The binder, an antibody Fv, covers a patch of a DUF4258 domain-containing protein made from a helix end and its adjoining loop, the start of another helix, a strand running into a tyrosine-bearing loop, and the last residues of the chain.

Target: MVIMSIILKITKHADDKRRLEGISINQIKTAIKRGSIIKQTDGYLAHYSYIKVAYKKIGKGVYKIKTVFVD

Starting design: VH: QVQLVESGGGVVKPGGSLRVSCVVSGFTVSENVMHWVRQAPGKGLEWVSSIKPGDGNTNYAESVKGRFTISRDNAKNSLYLQMNSLRAEDTAVYYCARLGVRGGTFNQLDPWGQGTLVTVSS VL: QAVVTQPPSVSGAPGQRVIISCTGSGSKYRSDAKVHWYQQLPGTAPKLLIYGNNKRPSGVPDRFSGSKSGTSASLAITGLQAEDEADYYCQSRLVAIRLVFGGGTKLTVL

Computed backbone of the complex, before any changes:
């Protein structure tokens, strides 16, 4: 069984923010896979449920997480 | 078309237990942040508990932590609040409510159910 | 702890303007969080009135408006009408989707 998985490279800033808000790594992955995606000048914004994830694609299945926030 | 209907309220003695329910139609409980909010007679609104979508992580007000458990049943599209070790100050109308889905997420509650009364009395 | 304070009551005559304040304090209160407002008519569940500090849901008249500066938020009601007589609650959030309500304000229309 081979499952294409997402690899996250989470900045210290994004990790601090997600931990403060109680946002799991799985929620971030889910936002990227199932969220509403808006292309930005330098990356993407995923919106899923109550969170937003700003990220860049830096390789095949590899995403740099720039920030995570709740409005 | 969206409807939240609470039930299961009633009279219970101090130290007793009661489960209130919220049956939902028009959206999927497990895909939304759901809340319980209560209102003691003649008093203001007090947040009680929340459950997140997906993993179902929960949070509780300090006043109920260790005594109350929020849960859901995806097959019945329902939200529950199990209340144990009940006290007189837990007497209230219990509302279920959804985190709103308007133009970005701002942690507002919309919509609310009609509420169910729990009375803790000797 | 986070405490959200509202005046217990306000009043106004029909056609007048009233303002209901909502002030947050305490170490857990987040001055950067949005404030929302609910109207509760007698015998009914609360209803969302203002969200995200100053946005109105569909169906809420533009005589209701909200604002926020730092830890203080306000609900303004202009052109006051008899049906505005209700309880009004402000609400903010703490971290991890924990919520806090103000104590509520009873609006009396004279």

All structures and outcomes here are computed predictions, untested by experiment. Binder residues carry H: or L: for the heavy or light chain, target residues have no prefix, and numbering is sequential along each chain.

At the start, the target's Tyr50 contacts H:Val33, H:Lys52, H:Leu99, H:Thr105 and L:Ile97. Glu21 forms salt bridges with L:Arg30 and L:Arg93 and a hydrogen bond with the backbone of L:Ala96. L:Val95 lies against Leu20, and H:Phe106 against Asp71.

## Round 1: H:K52P

H:K52P, in CDR-H2, is computed to be favorable. The lysine hydrogen-bonds to the Gly22 backbone and rests against Tyr50; proline keeps only the Tyr50 contact. Nearby, H:Asp55 gains hydrogen bonds to Ser24 and Asn26, and the H:Asn57 backbone bonds to that of Gly22, although H:Phe106 leaves Asp71. The compact, rigid proline may let the loop settle closer to the target. This becomes the running best.

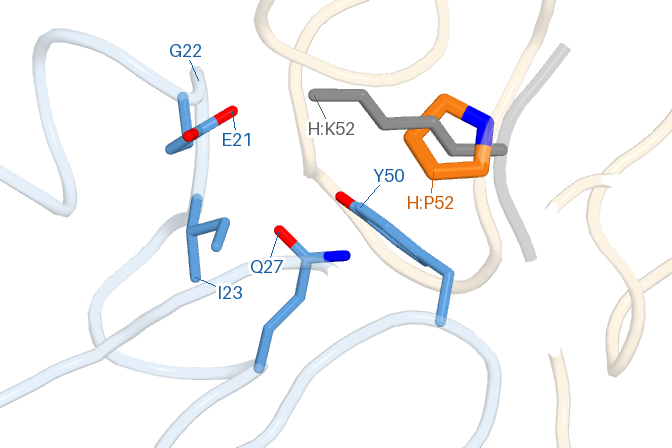
H:K52P near Gly22 and Tyr50, with the old side chain gray, the new one orange and target residues blue. In every panel, a dashed line is a polar contact in that particular model; a bond that most other predictions lack is treated as absent in the text.

## Round 2: H:P53D/D55N/T105D

This combination is predicted to be very harmful. In the running best, the H:Pro53 backbone hydrogen-bonds to Gln27, H:Asp55 to Ser24 and Asn26, and H:Thr105 to the Ser49 backbone. The variant cannot be placed reliably on the target. Loosening CDR-H2 and moving a negative charge could both contribute, but their effects are inseparable here.

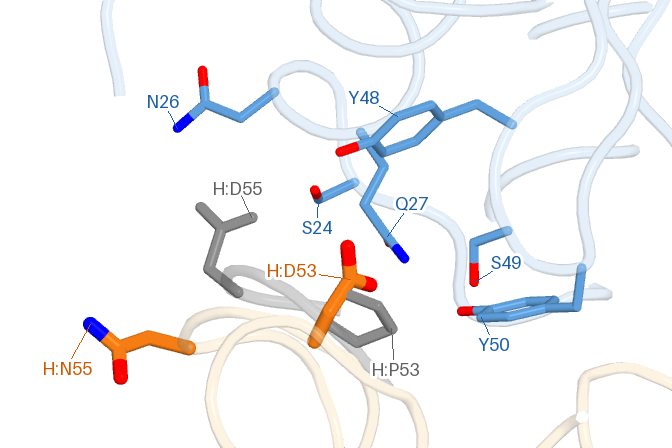
H:P53D/D55N with the target's Ser24, Asn26, Gln27 and Tyr50.

## Round 3: H:V33L/T105S and L:V95P

Together, these mutations are predicted to be helpful. H:Leu33 in CDR-H1 keeps the Tyr50 contact with a longer side chain, and L:Pro95 in CDR-L3 takes over valine's nonpolar contact with Leu20. In CDR-H3, serine touches and hydrogen-bonds to His47, whereas threonine bonded to the Ser49 backbone. H:Asn57 loses its hold on Gly22. The His47 bond may help, though no mutation can be credited alone. All three are carried forward.

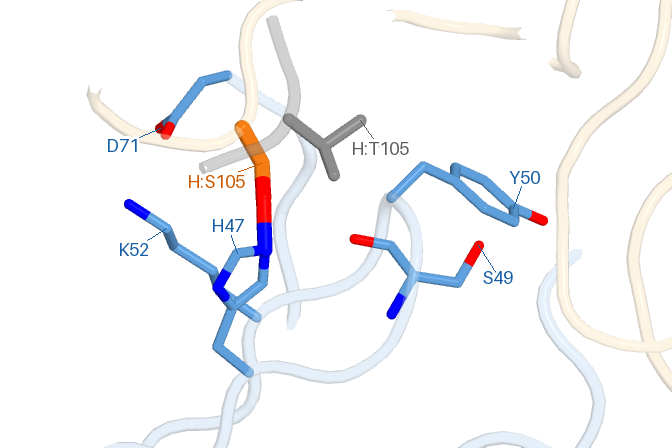
H:T105S beside the target's His47, Ser49 and Tyr50.

## Round 4: H:G56Y/F106V and L:R93N

The computed effect of this set is strongly unfavorable. Beforehand, H:Gly56 only grazes Gly22, Ser24 and Gln27, and H:Phe106 is back against Asp71. L:Arg93 pairs with Glu21, lies along Val70 and hydrogen-bonds to its backbone. No dependable arrangement emerges for the variant. Tyrosine may crowd the CDR-H2 turn, and asparagine has neither the charge nor the reach of arginine.

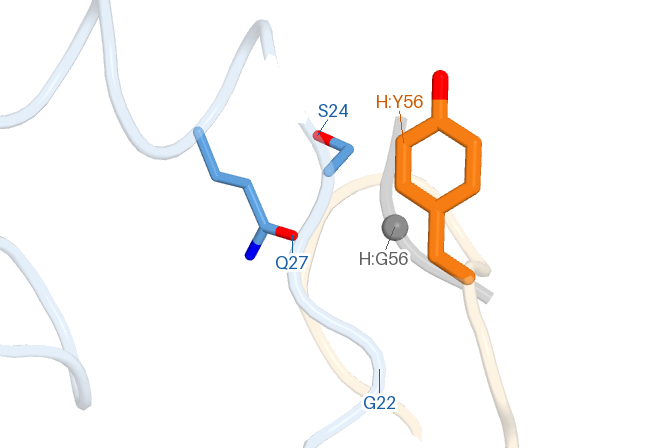
H:G56Y with the target's Gly22, Ser24 and Gln27.

## Round 5: H:N32L/D55L/S105N

These mutations are computed to be highly unfavorable. Position H:32 stays marginal to Ser49, while H:Asn105 keeps the His47 bond and adds contact with Ser49, including a backbone hydrogen bond. However, leucine at H:55 cannot replace the aspartate's bonds to Ser24 and Asn26. Also lost are the H:Pro53 bond to Gln27 and a salt bridge between H:Glu31 and Arg34. These polar losses plausibly outweigh the local gain.

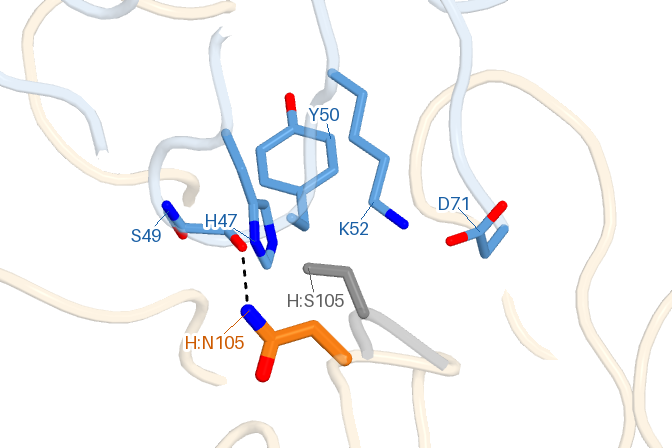
H:S105N beside the target's His47 and Ser49.

## Round 6: L:R93S

On its own, L:R93S is predicted to be severely harmful, and the binder's position becomes uncertain. Serine is short and neutral, so it cannot supply the Glu21 salt bridge and is unlikely to reach Val70. Arginine seems to tie these two parts of the target together. Its loss could also suffice to explain round 4.

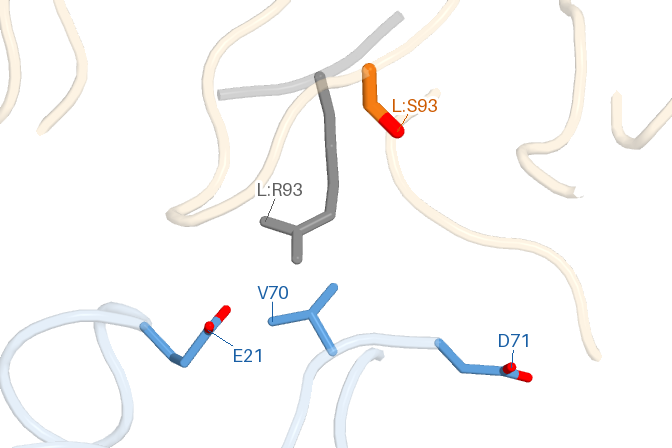
L:R93S with the target's Glu21, Val70 and Asp71.

## Round 7: H:L33W/F106Y and L:R93N

This trio is computed to be very unfavorable. It replaces the leucine against Tyr50, the phenylalanine against Asp71 and the arginine spanning Glu21 and Val70, and yields no trustworthy complex. Tryptophan may be too bulky beside Tyr50, but with L:Arg93 gone again, little can be concluded about either aromatic mutation.

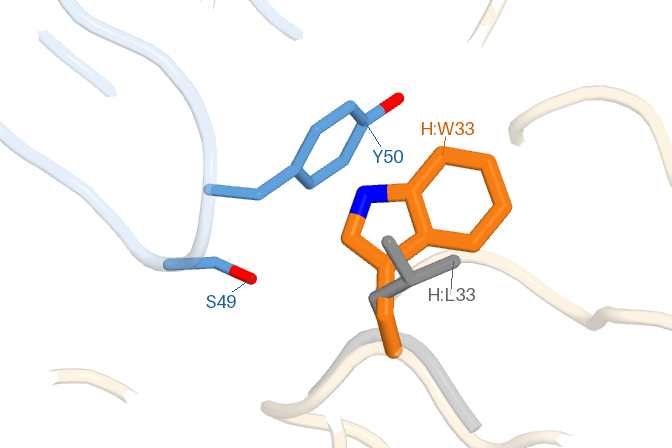
H:L33W near Ser49 and Tyr50, with the variant laid onto the earlier design's pose.

## Round 8: H:N57L/L99I and L:I97Q

The prediction for these mutations is helpful. H:Leu57 sits against Gly22 and restores the backbone-to-backbone hydrogen bond, where asparagine had only brushed it. H:Ile99 preserves the Tyr50 contact. L:Gln97 also stays against Tyr50, while adding hydrogen bonds to the side chain and backbone of Glu21 that isoleucine's side chain cannot make. Glutamine appears well suited to a spot between a ring and an acid, although its contribution is not isolated. The set enters the running best.

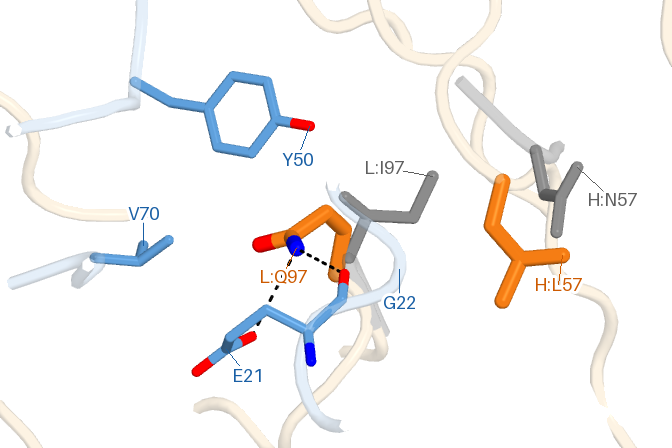
L:I97Q and H:N57L with the target's Glu21, Gly22 and Tyr50.

## Round 9: H:L33Y/P53Q/L57N

Changing these positions is predicted to be very harmful. H:Leu33 and H:Pro53 both flank Tyr50, the proline's backbone bonds to Gln27, and H:Leu57 holds Gly22. The variant has no well-defined placement. Earlier designs accommodated asparagine at H:57, so suspicion falls more on tyrosine's bulk or the loss of proline's rigidity.

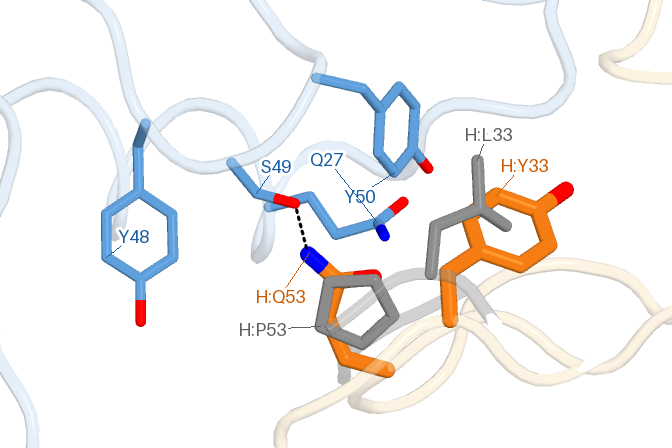
H:P53Q/L33Y with the target's Gln27, Ser49 and Tyr50.

## Round 10: H:D55Y/L57R and L:A96H

A strongly unfavorable result is computed for this set. It removes the aspartate that bonds to Ser24 and Asn26, the leucine against Gly22, and the alanine that touches Glu21 and bonds to it through its backbone. How the variant would sit is unresolved. Each replacement is larger, so crowding along this stretch of the target is a reasonable guess.

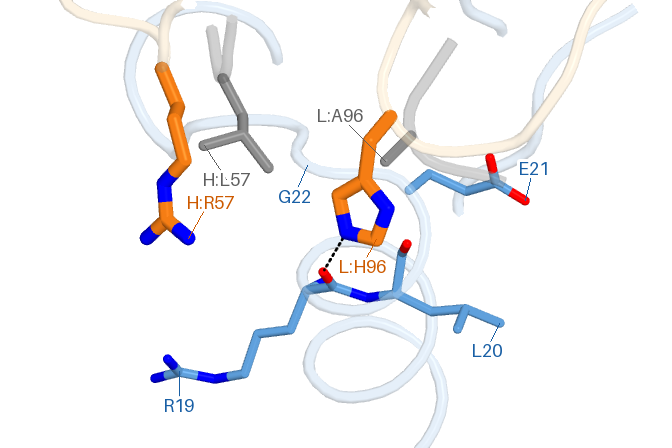
L:A96H and H:L57R along the target's Arg19, Leu20, Glu21 and Gly22.

## Round 11: L:P95K/A96T/Q97P

Rewriting this part of CDR-L3 is predicted to be highly harmful. L:Lys95 and L:Thr96 only skim Leu20, and the backbone bond from L:96 to Glu21 disappears. L:Pro97 touches Glu21 but, lacking a hydrogen-bond donor, cannot replace glutamine's bonds. The damage spreads: H:Pro52 leaves Tyr50, H:Pro53 loses Gln27, and L:Arg93 no longer lies against Val70. This loop may help position both chains.

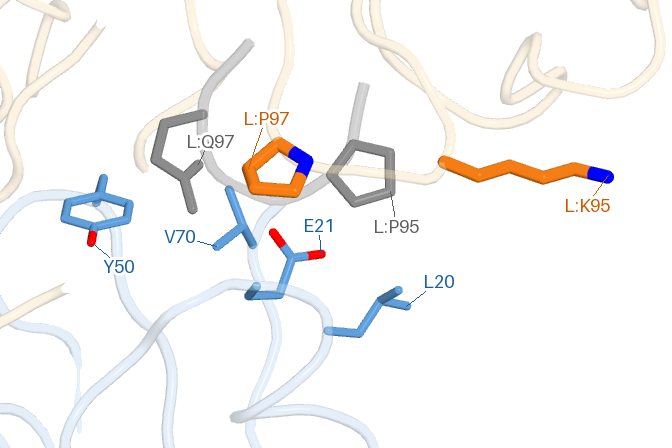
L:Q97P/P95K with the target's Leu20, Glu21 and Tyr50.

## Round 12: H:D55F/G56N/S105M

These mutations are computed to be markedly unfavorable, with no credible docked structure. Phenylalanine cannot reproduce the H:Asp55 bonds to Ser24 and Asn26, and methionine lacks the hydroxyl of H:Ser105, which now bonds to His47 and the Ser49 backbone. Replacing the lightly contacting H:Gly56 may also strain the turn. Every variant altering H:Asp55 fares badly, though always alongside other mutations.

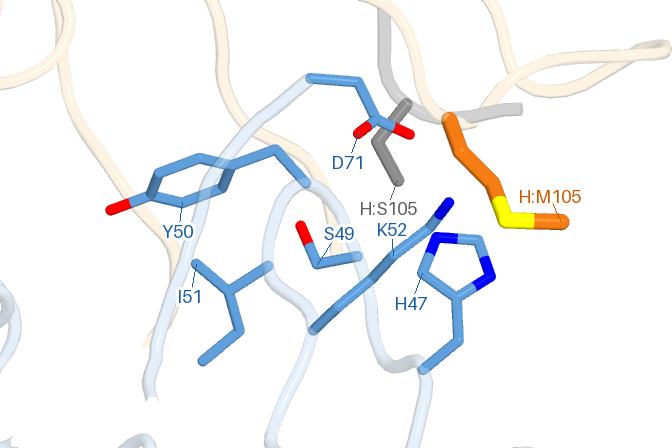
H:S105M near the target's His47, Ser49 and Tyr50.

## Round 13: H:E31H/G104T/F106H

This combination is predicted to be harmless, with no clear gain. H:Glu31 by now only grazes Arg34, Tyr48 and Ser49, and histidine remains similarly peripheral. H:Thr104 loses glycine's faint contact with His47, and H:His106 makes no lasting contact in place of the one with Asp71. These rim positions apparently contribute little. The running best is unchanged.

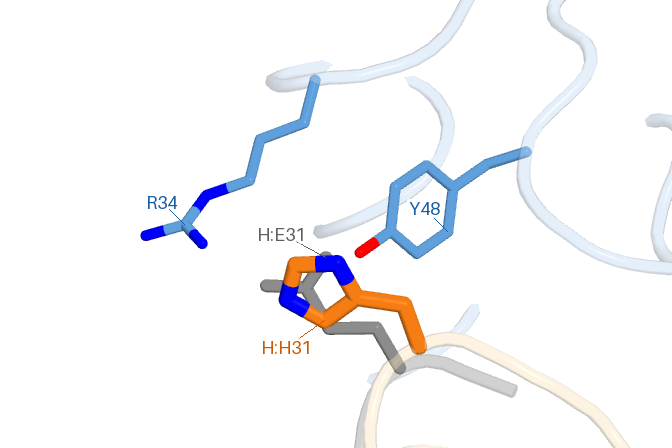
H:E31H with the target's Arg34 and Tyr48.

## Round 14: H:F106Y

The computed effect of H:F106Y alone is neutral. Tyrosine rests against Asp71 as phenylalanine does, and its hydroxyl adds no hydrogen bond to the target. This suggests that it was not the problem in round 7. Phenylalanine is retained.

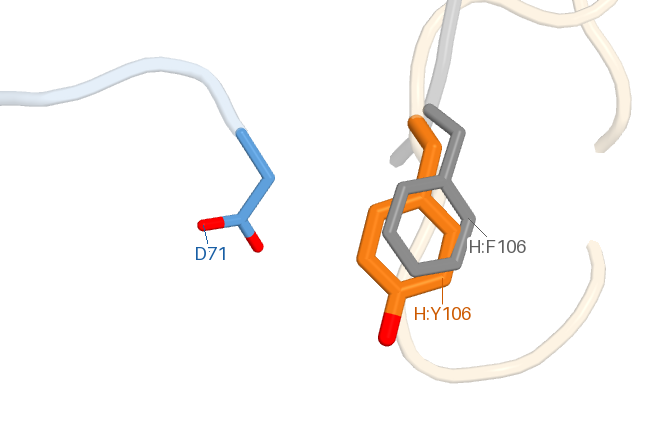
H:F106Y beside the target's Asp71.

## Round 15: L:P95K

L:P95K by itself is predicted to be very harmful. Proline's contact with Leu20 gives way to a fleeting one between lysine and Glu21, and the binder shifts. H:Asp55 gains salt bridges with Arg18 and Arg19 and H:Pro52 meets Gly22, but both CDR-H2 prolines leave Tyr50 and the Gln27 bond is lost. Since valine also contacts Leu20, the site seems to prefer a compact nonpolar residue. This mutation could account for much of round 11.

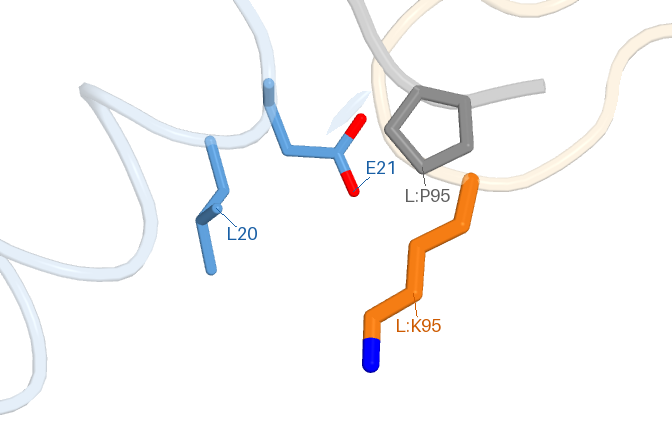
L:P95K with the target's Leu20 and Glu21.

## What the target wants

The best design overall comes from round 8 and carries H:V33L/K52P/N57L/L99I/T105S and L:V95P/I97Q. It is computed to be far more favorable than the start, with moderate confidence in its interface.

Final design: VH: QVQLVESGGGVVKPGGSLRVSCVVSGFTVSENLMHWVRQAPGKGLEWVSSIPPGDGLTNYAESVKGRFTISRDNAKNSLYLQMNSLRAEDTAVYYCARIGVRGGSFNQLDPWGQGTLVTVSS VL: QAVVTQPPSVSGAPGQRVIISCTGSGSKYRSDAKVHWYQQLPGTAPKLLIYGNNKRPSGVPDRFSGSKSGTSASLAITGLQAEDEADYYCQSRLPAQRLVFGGGTKLTVL

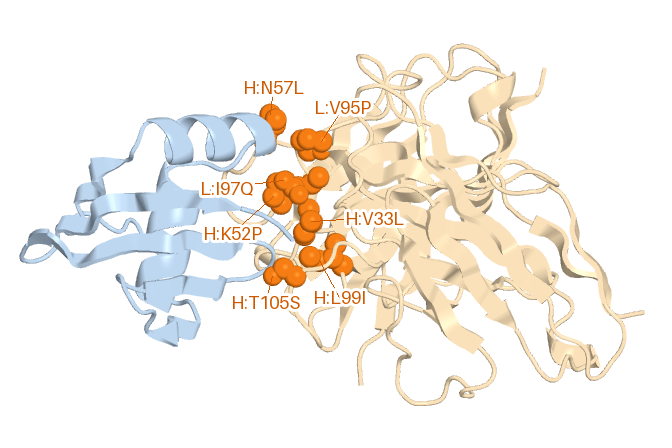
The whole final complex, with the target pale blue, the binder pale orange and side chains that differ from the start as orange spheres.

The predictions favor surrounding Tyr50 with modest nonpolar side chains: H:Leu33, H:Pro52, H:Pro53 and H:Ile99. Glu21 wants polar partners, namely the long, positive L:Arg93, which also reaches Val70, the amide of L:Gln97 and the backbone of L:Ala96. Leu20 is suited by a compact nonpolar residue such as L:Pro95, and Gly22 by the close approach of H:Leu57. Short polar side chains serve the edges, with H:Asp55 at Ser24 and Asn26 and H:Ser105 at His47 and Ser49.

Single mutations give the firmest predicted lessons: prefer proline to lysine at H:52, keep L:Arg93, and avoid lysine at L:95. Combined mutations argue more tentatively against large aromatics at H:33, replacing H:Pro53 or H:Asp55, and adding bulk at H:56 or L:96. Positions H:31, H:104 and H:106 appear tolerant, but the changes tried there bring no predicted gain.